# Mutations in an antibody Fv against a DUF3012 domain-containing protein

The surface covered by the binder centres on a loop in which adjacent aspartates lead into aromatic and hydrophobic residues, and on a neighbouring helix that presents a lysine. Strand residues and the C-terminal tail lie at the margins. The target is a DUF3012 domain-containing protein from unclassified Caudoviricetes, and the sequence may represent one domain of it.

Target sequence: MMMETIKGWMLVIAICGPAPDSCKDEPVDDYLWPTKAMCEQYSAKATTDPDAVCIDVTVTRQVEGE

Starting design: VH: QVQLVQSGAELKKPGASVKLSCKASGYTFTSHFISWVKQATGQGLEWIGEIYPKNDRTYYNEKFKGRATLTADKSTSTAYMELRSLRSEDSAVYFCARHEDIGFGMIWGTGTTVTVSS VL: DIQMTQSPSSLSASVGDRVTITCKASDHIDGLVAWYQQKPGQAPRLLISGGYYRGTGVPSRFSGSGTGKDYTLTISSLQPEDFATYYCQQFYGDTSTFGGGTKVEIK

All structures and outcomes here come from computation, and no affinity has been measured. Binder residues carry H: for the heavy chain or L: for the light chain, while target residues have no prefix. Numbering is sequential along each chain and follows no antibody scheme.

In the starting model, CDR-H1 and CDR-H3 lie along the target loop from D29 to W33. CDR-H2 reaches from V28 to the end of the helix, where H:E50 forms a salt bridge with K45. The light chain meets I6, P34, M38, K45 and E66. Each step is compared with the current lead, which is initially this design.

## Step 1: H:H99Q/L:D30P

H:H99Q/L:D30P, compared with the current lead, is predicted to reduce affinity for the target sharply. In the lead, H:H99 in CDR-H3 packs against Y31, and L:D30 in CDR-L1 rests on M38. The variant has no reliable placement on the target, so its contacts cannot be read. Glutamine gives up a flat ring and proline constrains the backbone, and this step alone cannot separate those effects.

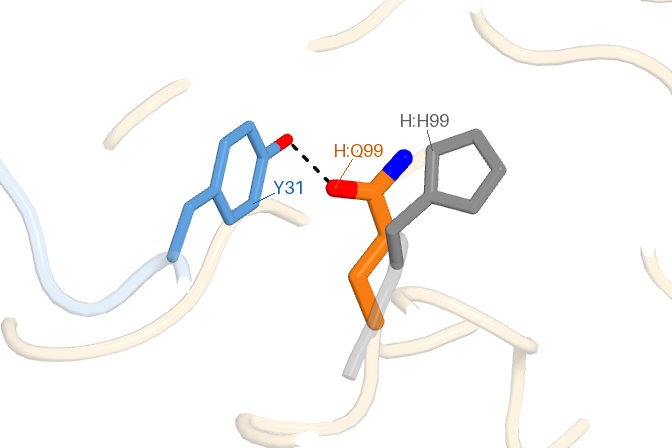
H:H99Q beside Y31, with the old side chain in gray, the new one in orange and target residues in blue. Dashes in these pictures mark polar contacts in a single prediction; the description keeps to bonds found in a majority of the models.

## Step 2: H:R57H

Upon H:R57H, the modelled complex forms less readily. H:R57 in CDR-H2 hydrogen-bonds to the backbone of A44 and K45, whereas histidine only grazes K45. Elsewhere, H:F33 gains packing on Y31 and H:S31 loses its contact with D29. Arginine's long reach and positive charge suit exposed carbonyls near the end of a helix, and histidine is probably too short to substitute. The mutation is dropped.

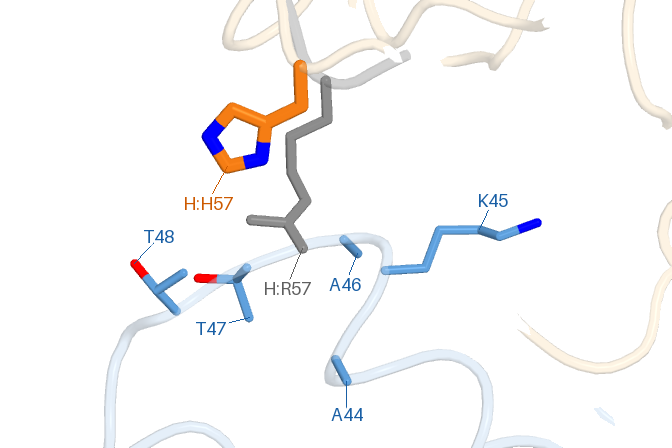
H:R57H with the target stretch from A44 to T48.

## Step 3: H:F33S/H:N55R

The binder with H:F33S/H:N55R is a far weaker predicted hit than the current lead. H:F33 in CDR-H1 links the target's loop and helix, making a backbone hydrogen bond to Y31 while packing on Y42 and K45. H:N55 in CDR-H2 hydrogen-bonds to the backbone of A46. The variant yields no trustworthy binding mode. Serine may leave a cavity where the ring sits, and arginine may be too long for the asparagine's place, but neither is tested alone.

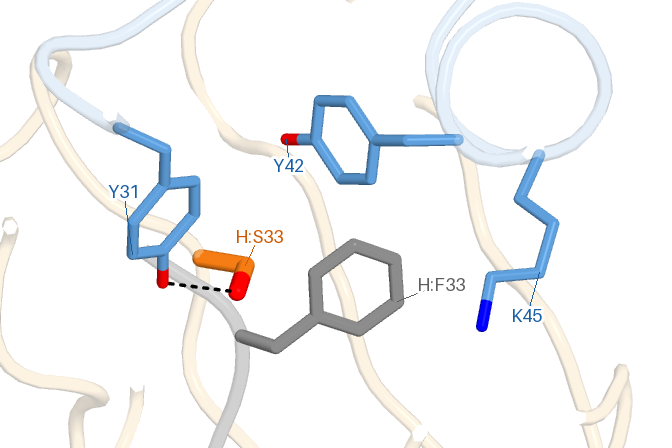
H:F33S with Y31, Y42 and K45.

## Step 4: H:H99Q

The H:H99Q variant's predicted engagement with the target fades drastically. The histidine's packing on Y31 gives way to a complex that cannot be modelled with confidence. Glutamine is polar and of similar length, so the likely missing feature is the rigid ring, which may both support Y31 and help shape CDR-H3. This mutation is enough to account for step 1, leaving the effect of L:D30P unknown. The starting design remains the lead.

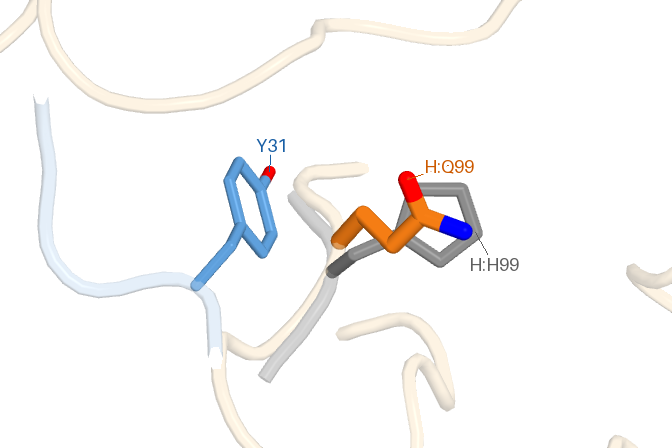
H:H99Q next to Y31.

## Step 5: H:S31W

Once H:S31W is in the sequence, affinity is expected to be higher. The serine in CDR-H1 packs only on D29, while tryptophan extends over D29 and D30. Next door, H:H32 exchanges packing on D30 for a hydrogen bond to it, and L:Y53 picks up contact with P34. The broad indole probably covers more of the acidic loop without adding charge, and may settle its neighbour into a better position. H:S31W is carried forward in the new lead.

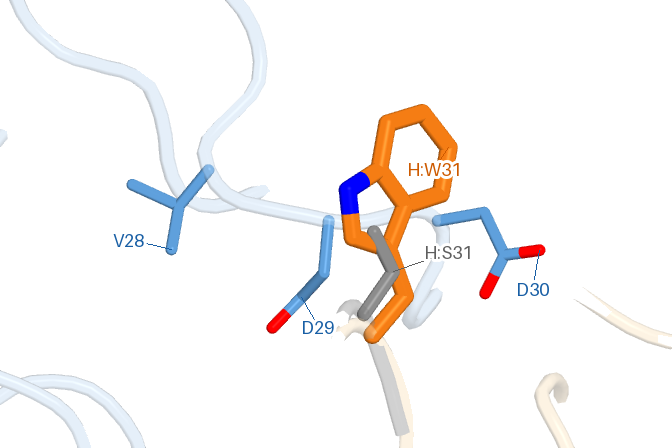
H:S31W with V28, D29 and D30.

## Step 6: L:R54L

L:R54L, compared with the current lead, is predicted to preserve affinity. L:R54 in CDR-L2 only brushes R61, and leucine makes no persistent contact with the target. Removing a positive charge near another arginine might seem useful, but these residues are apparently too loosely associated for it to matter. The lead keeps its arginine.

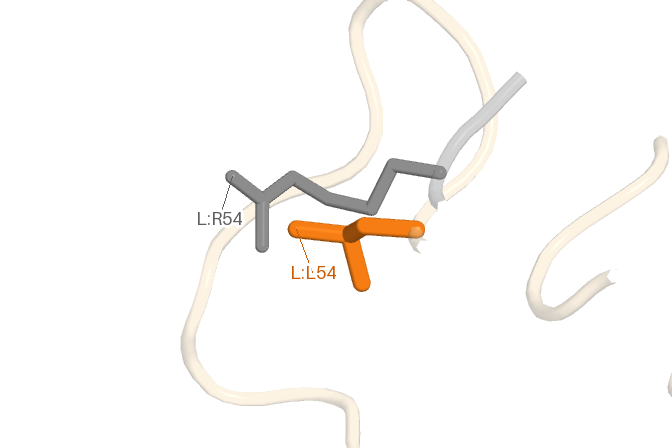
L:R54L, with no target residue near enough to be drawn.

## Step 7: L:D30S

Upon L:D30S, the modelled complex forms about as readily as before. In the current lead, L:D30 has only glancing contact with M38, and the same is true of serine. H:F33 loses some packing on A46 at no evident cost. This edge of CDR-L1 appears not to need a negative charge, and the mutation is not retained.

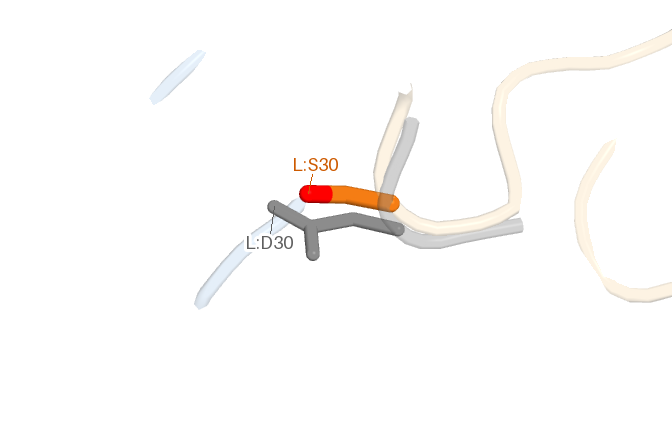
L:D30S, where no target residue lies close enough to appear.

## Step 8: H:H32Y/L:D30F

The binder with H:H32Y/L:D30F is a much weaker predicted hit than the current lead. H:H32 in CDR-H1 hydrogen-bonds to the target's D30 and Y31 and packs on Y31, while L:D30 sits at the fringe near M38. No convincing complex emerges for the variant. Both mutations introduce larger aromatic side chains, so crowding or an altered loop shape is plausible, but this pair does not show where the problem lies.

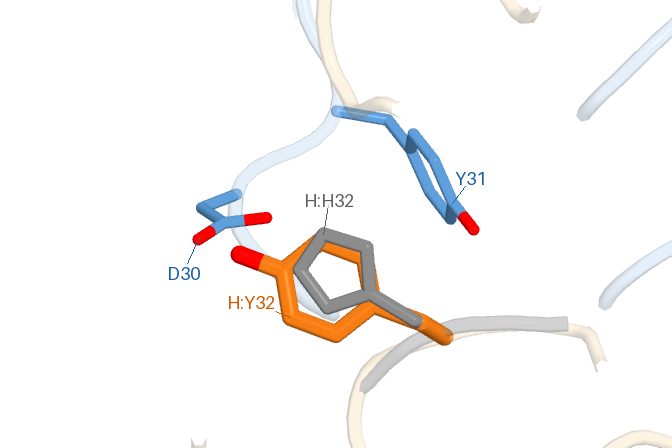
H:H32Y laid onto the earlier design's pose, with the target's D30 and Y31.

## Step 9: H:F104W

The H:F104W variant's predicted engagement with the target remains steady. Phenylalanine and tryptophan at this CDR-H3 position both pack against Y31, W33 and Y42. Around them, H:R57 gains packing on A46 and H:D101 on Y31. Meanwhile H:G103 loses its backbone hydrogen bond with L32, H:F33 leaves A46, and L:Y53 leaves P34. The aromatic cluster seems to accept a larger ring, with gains and losses roughly cancelling. Phenylalanine stays.

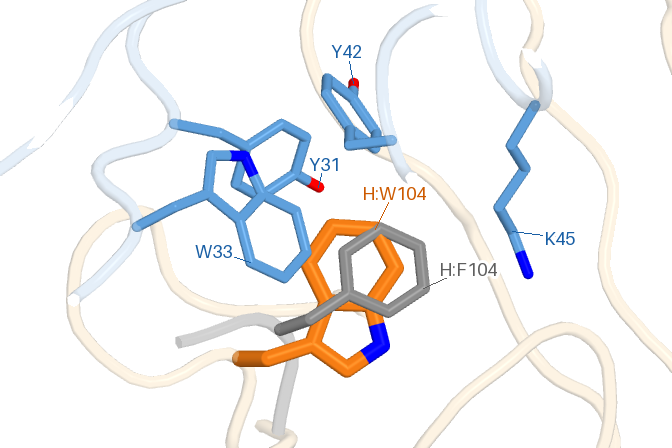
H:F104W among Y31, W33, Y42 and K45.

## Step 10: H:Y52L

Once H:Y52L is in the sequence, affinity is expected to be far lower. H:Y52 in CDR-H2 hydrogen-bonds to D29 and packs on A46, spanning the loop and the helix. With leucine, the model finds no dependable way to seat the binder. Leucine remains hydrophobic but lacks both the ring and the hydroxyl, so it probably cannot bridge that gap. Which feature matters more is unresolved, and tyrosine stays.

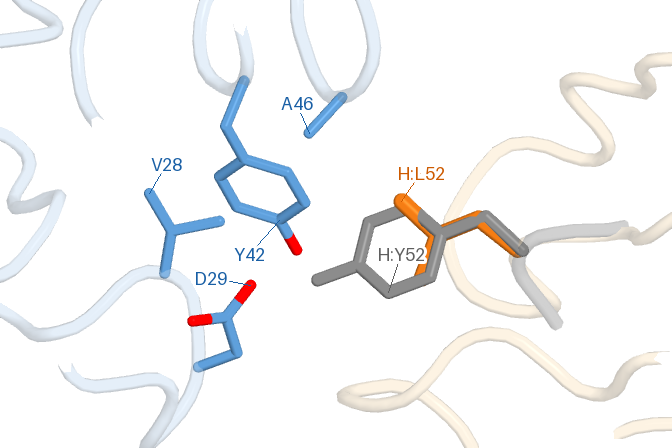
H:Y52L with V28, D29, Y42 and A46.

## Step 11: H:H32Y/L:Y53F

H:H32Y/L:Y53F, compared with the current lead, is predicted to leave affinity about the same. H:Y32 keeps the hydrogen bond to D30 and packs on D30 and Y31, though the histidine's hydrogen bond to Y31 is gone. In CDR-L2, L:F53 retains the tyrosine's packing on I6 but not on P34. H:F33 loses contact with A46, and H:D101 no longer sits close to the like-charged D30.

The pair is not kept. Since tyrosine can be accommodated at H:32, suspicion for step 8 shifts to L:D30F or to that particular combination.

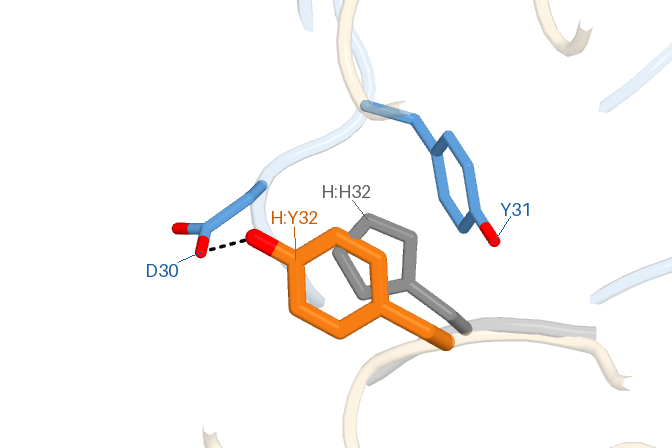
H:H32Y beside the target's D30 and Y31.

## Step 12: L:Y92K

Upon L:Y92K, the modelled complex forms about as readily as the lead's. L:Y92 in CDR-L3 hydrogen-bonds to Q41 and packs against it, whereas lysine hardly reaches it. The packing of H:F33 on A46 also disappears. The contacts would suggest a loss, so they do not explain the result, and the Q41 interaction may simply contribute little. The lead is unchanged.

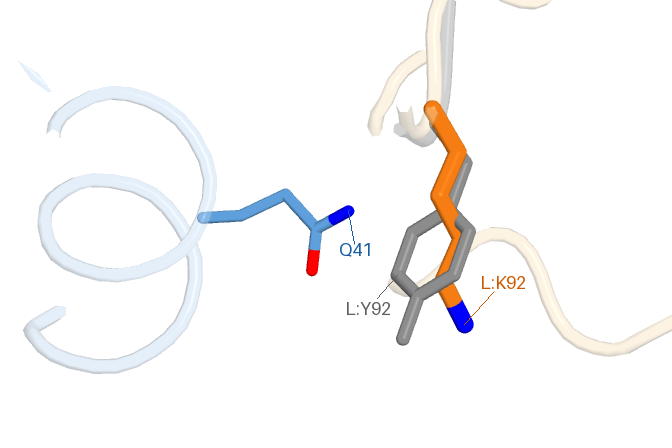
L:Y92K next to Q41.

## Step 13: H:H32Y/H:K54R

The binder with H:H32Y/H:K54R is a predicted hit comparable to the current lead. H:Y32 again hydrogen-bonds to D30 and packs on D30 and Y31. In CDR-H2, arginine reproduces the lysine's packing on V28 and its hydrogen bond to that backbone, as might be expected of another long, basic side chain. The close approach of H:D101 to D30 disappears, but so do the hydrogen bonds from H:G103 to L32 and from L:Y92 to Q41. Neither mutation is carried forward.

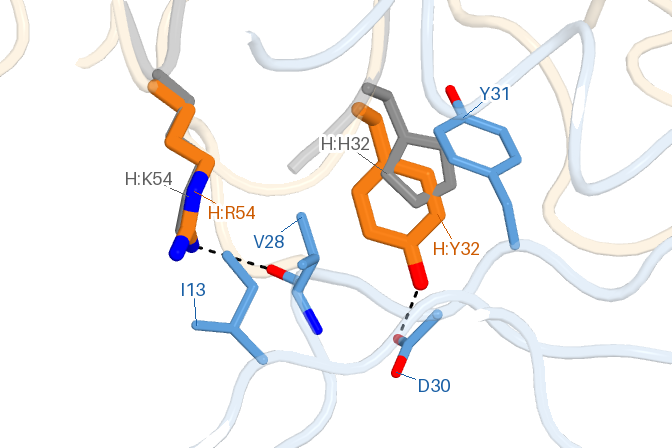
H:H32Y and H:K54R with I13, V28, D30 and Y31.

## Step 14: H:D101P/L:Y53F

The H:D101P/L:Y53F variant's predicted engagement with the target intensifies. H:D101 in CDR-H3 places a negative charge close to the target's D30. Proline removes that charge while keeping the packing on D30 and the backbone-to-backbone hydrogen bond with L32. L:F53 again holds I6 and releases P34, and H:I102 loses its packing on L32.

Proline may relieve repulsion and stiffen the loop. However, the like-charge contact also disappears in steps 11 and 13 without a net gain, so charge relief may not be the whole explanation. Neither mutation is tested alone, and the gain belongs to the pair. Both enter the new lead.

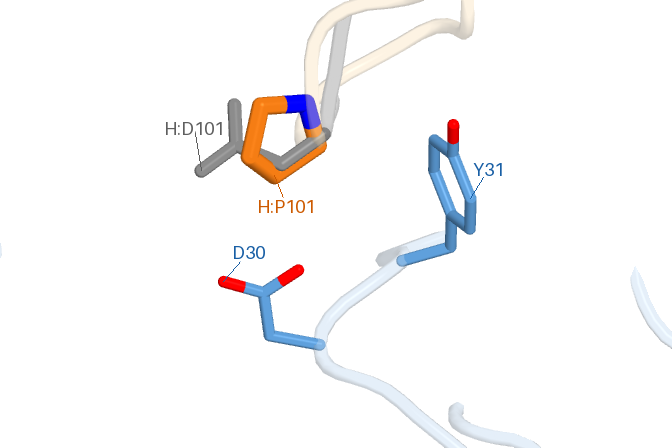
H:D101P with the target's D30 and Y31.

## Step 15: H:H32E/H:I102D

Once H:H32E/H:I102D is in the sequence, affinity is expected to be much lower. In the lead, H:H32 hydrogen-bonds to D30 and packs on Y31, while H:I102 in CDR-H3 packs on R61. The variant has no credible bound arrangement. Glutamate would replace a ring with a negative charge beside D30. Aspartate could in principle pair with R61, but it gives up hydrophobic surface. Either or both could be responsible, and the pair is dropped.

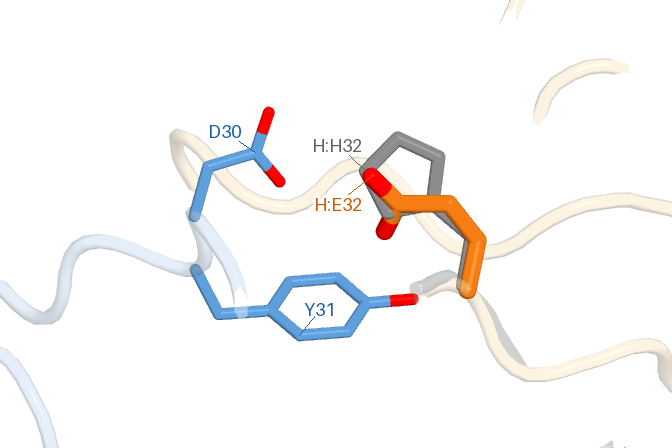
H:H32E laid onto the earlier design's pose, with the target's D30 and Y31.

## The final design

The best design overall is the lead from step 14, carrying H:S31W/H:D101P/L:Y53F. It is predicted to bind far better than the starting design, although its modelled interface is only moderately confident.

Final design: VH: QVQLVQSGAELKKPGASVKLSCKASGYTFTWHFISWVKQATGQGLEWIGEIYPKNDRTYYNEKFKGRATLTADKSTSTAYMELRSLRSEDSAVYFCARHEPIGFGMIWGTGTTVTVSS VL: DIQMTQSPSSLSASVGDRVTITCKASDHIDGLVAWYQQKPGQAPRLLISGGYFRGTGVPSRFSGSGTGKDYTLTISSLQPEDFATYYCQQFYGDTSTFGGGTKVEIK

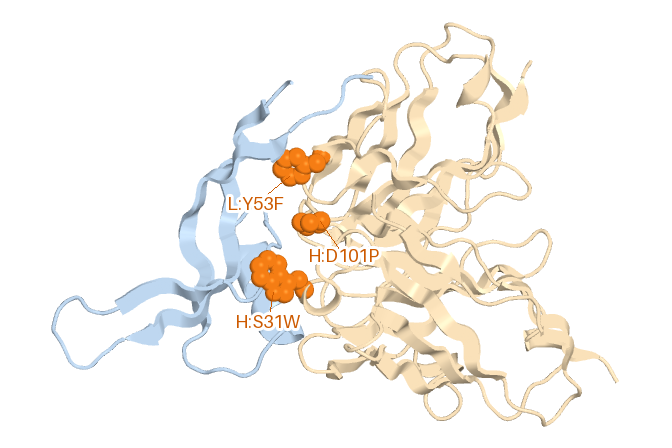
The whole final complex, with the target in pale blue, the binder in pale orange and side chains that differ from the start as orange spheres.

## What this target wants from a binder

The predictions favor an interface carried mainly by the heavy chain, with rings along the loop from D29 to W33. Tryptophan at H:31 covers D29 and D30, histidine at H:99 supports Y31, and tyrosine at H:52 links D29 to A46. H:32 accommodates histidine or tyrosine, and H:104 takes phenylalanine or tryptophan against Y31, W33 and Y42. Proline at H:101, opposite D30, is favored together with phenylalanine at L:53 on I6.

At the helix, the models favor the long reach of H:R57 to the backbone of A44 and K45. The final design also keeps H:F33 against Y42 and K45, and H:E50 in its salt bridge with K45, though neither is tested on its own. The light-chain margin is more forgiving, accepting L:R54L, L:D30S and L:Y92K without predicted gain.

The predictions argue against glutamine at H:99, leucine at H:52 and histidine at H:57. They also disfavor the pairs H:F33S/H:N55R, H:H32Y/L:D30F and H:H32E/H:I102D. Taken together, they suggest preserving the rings and backbone hydrogen bonds at the centre, and being wary of new negative charge beside the target's aspartates.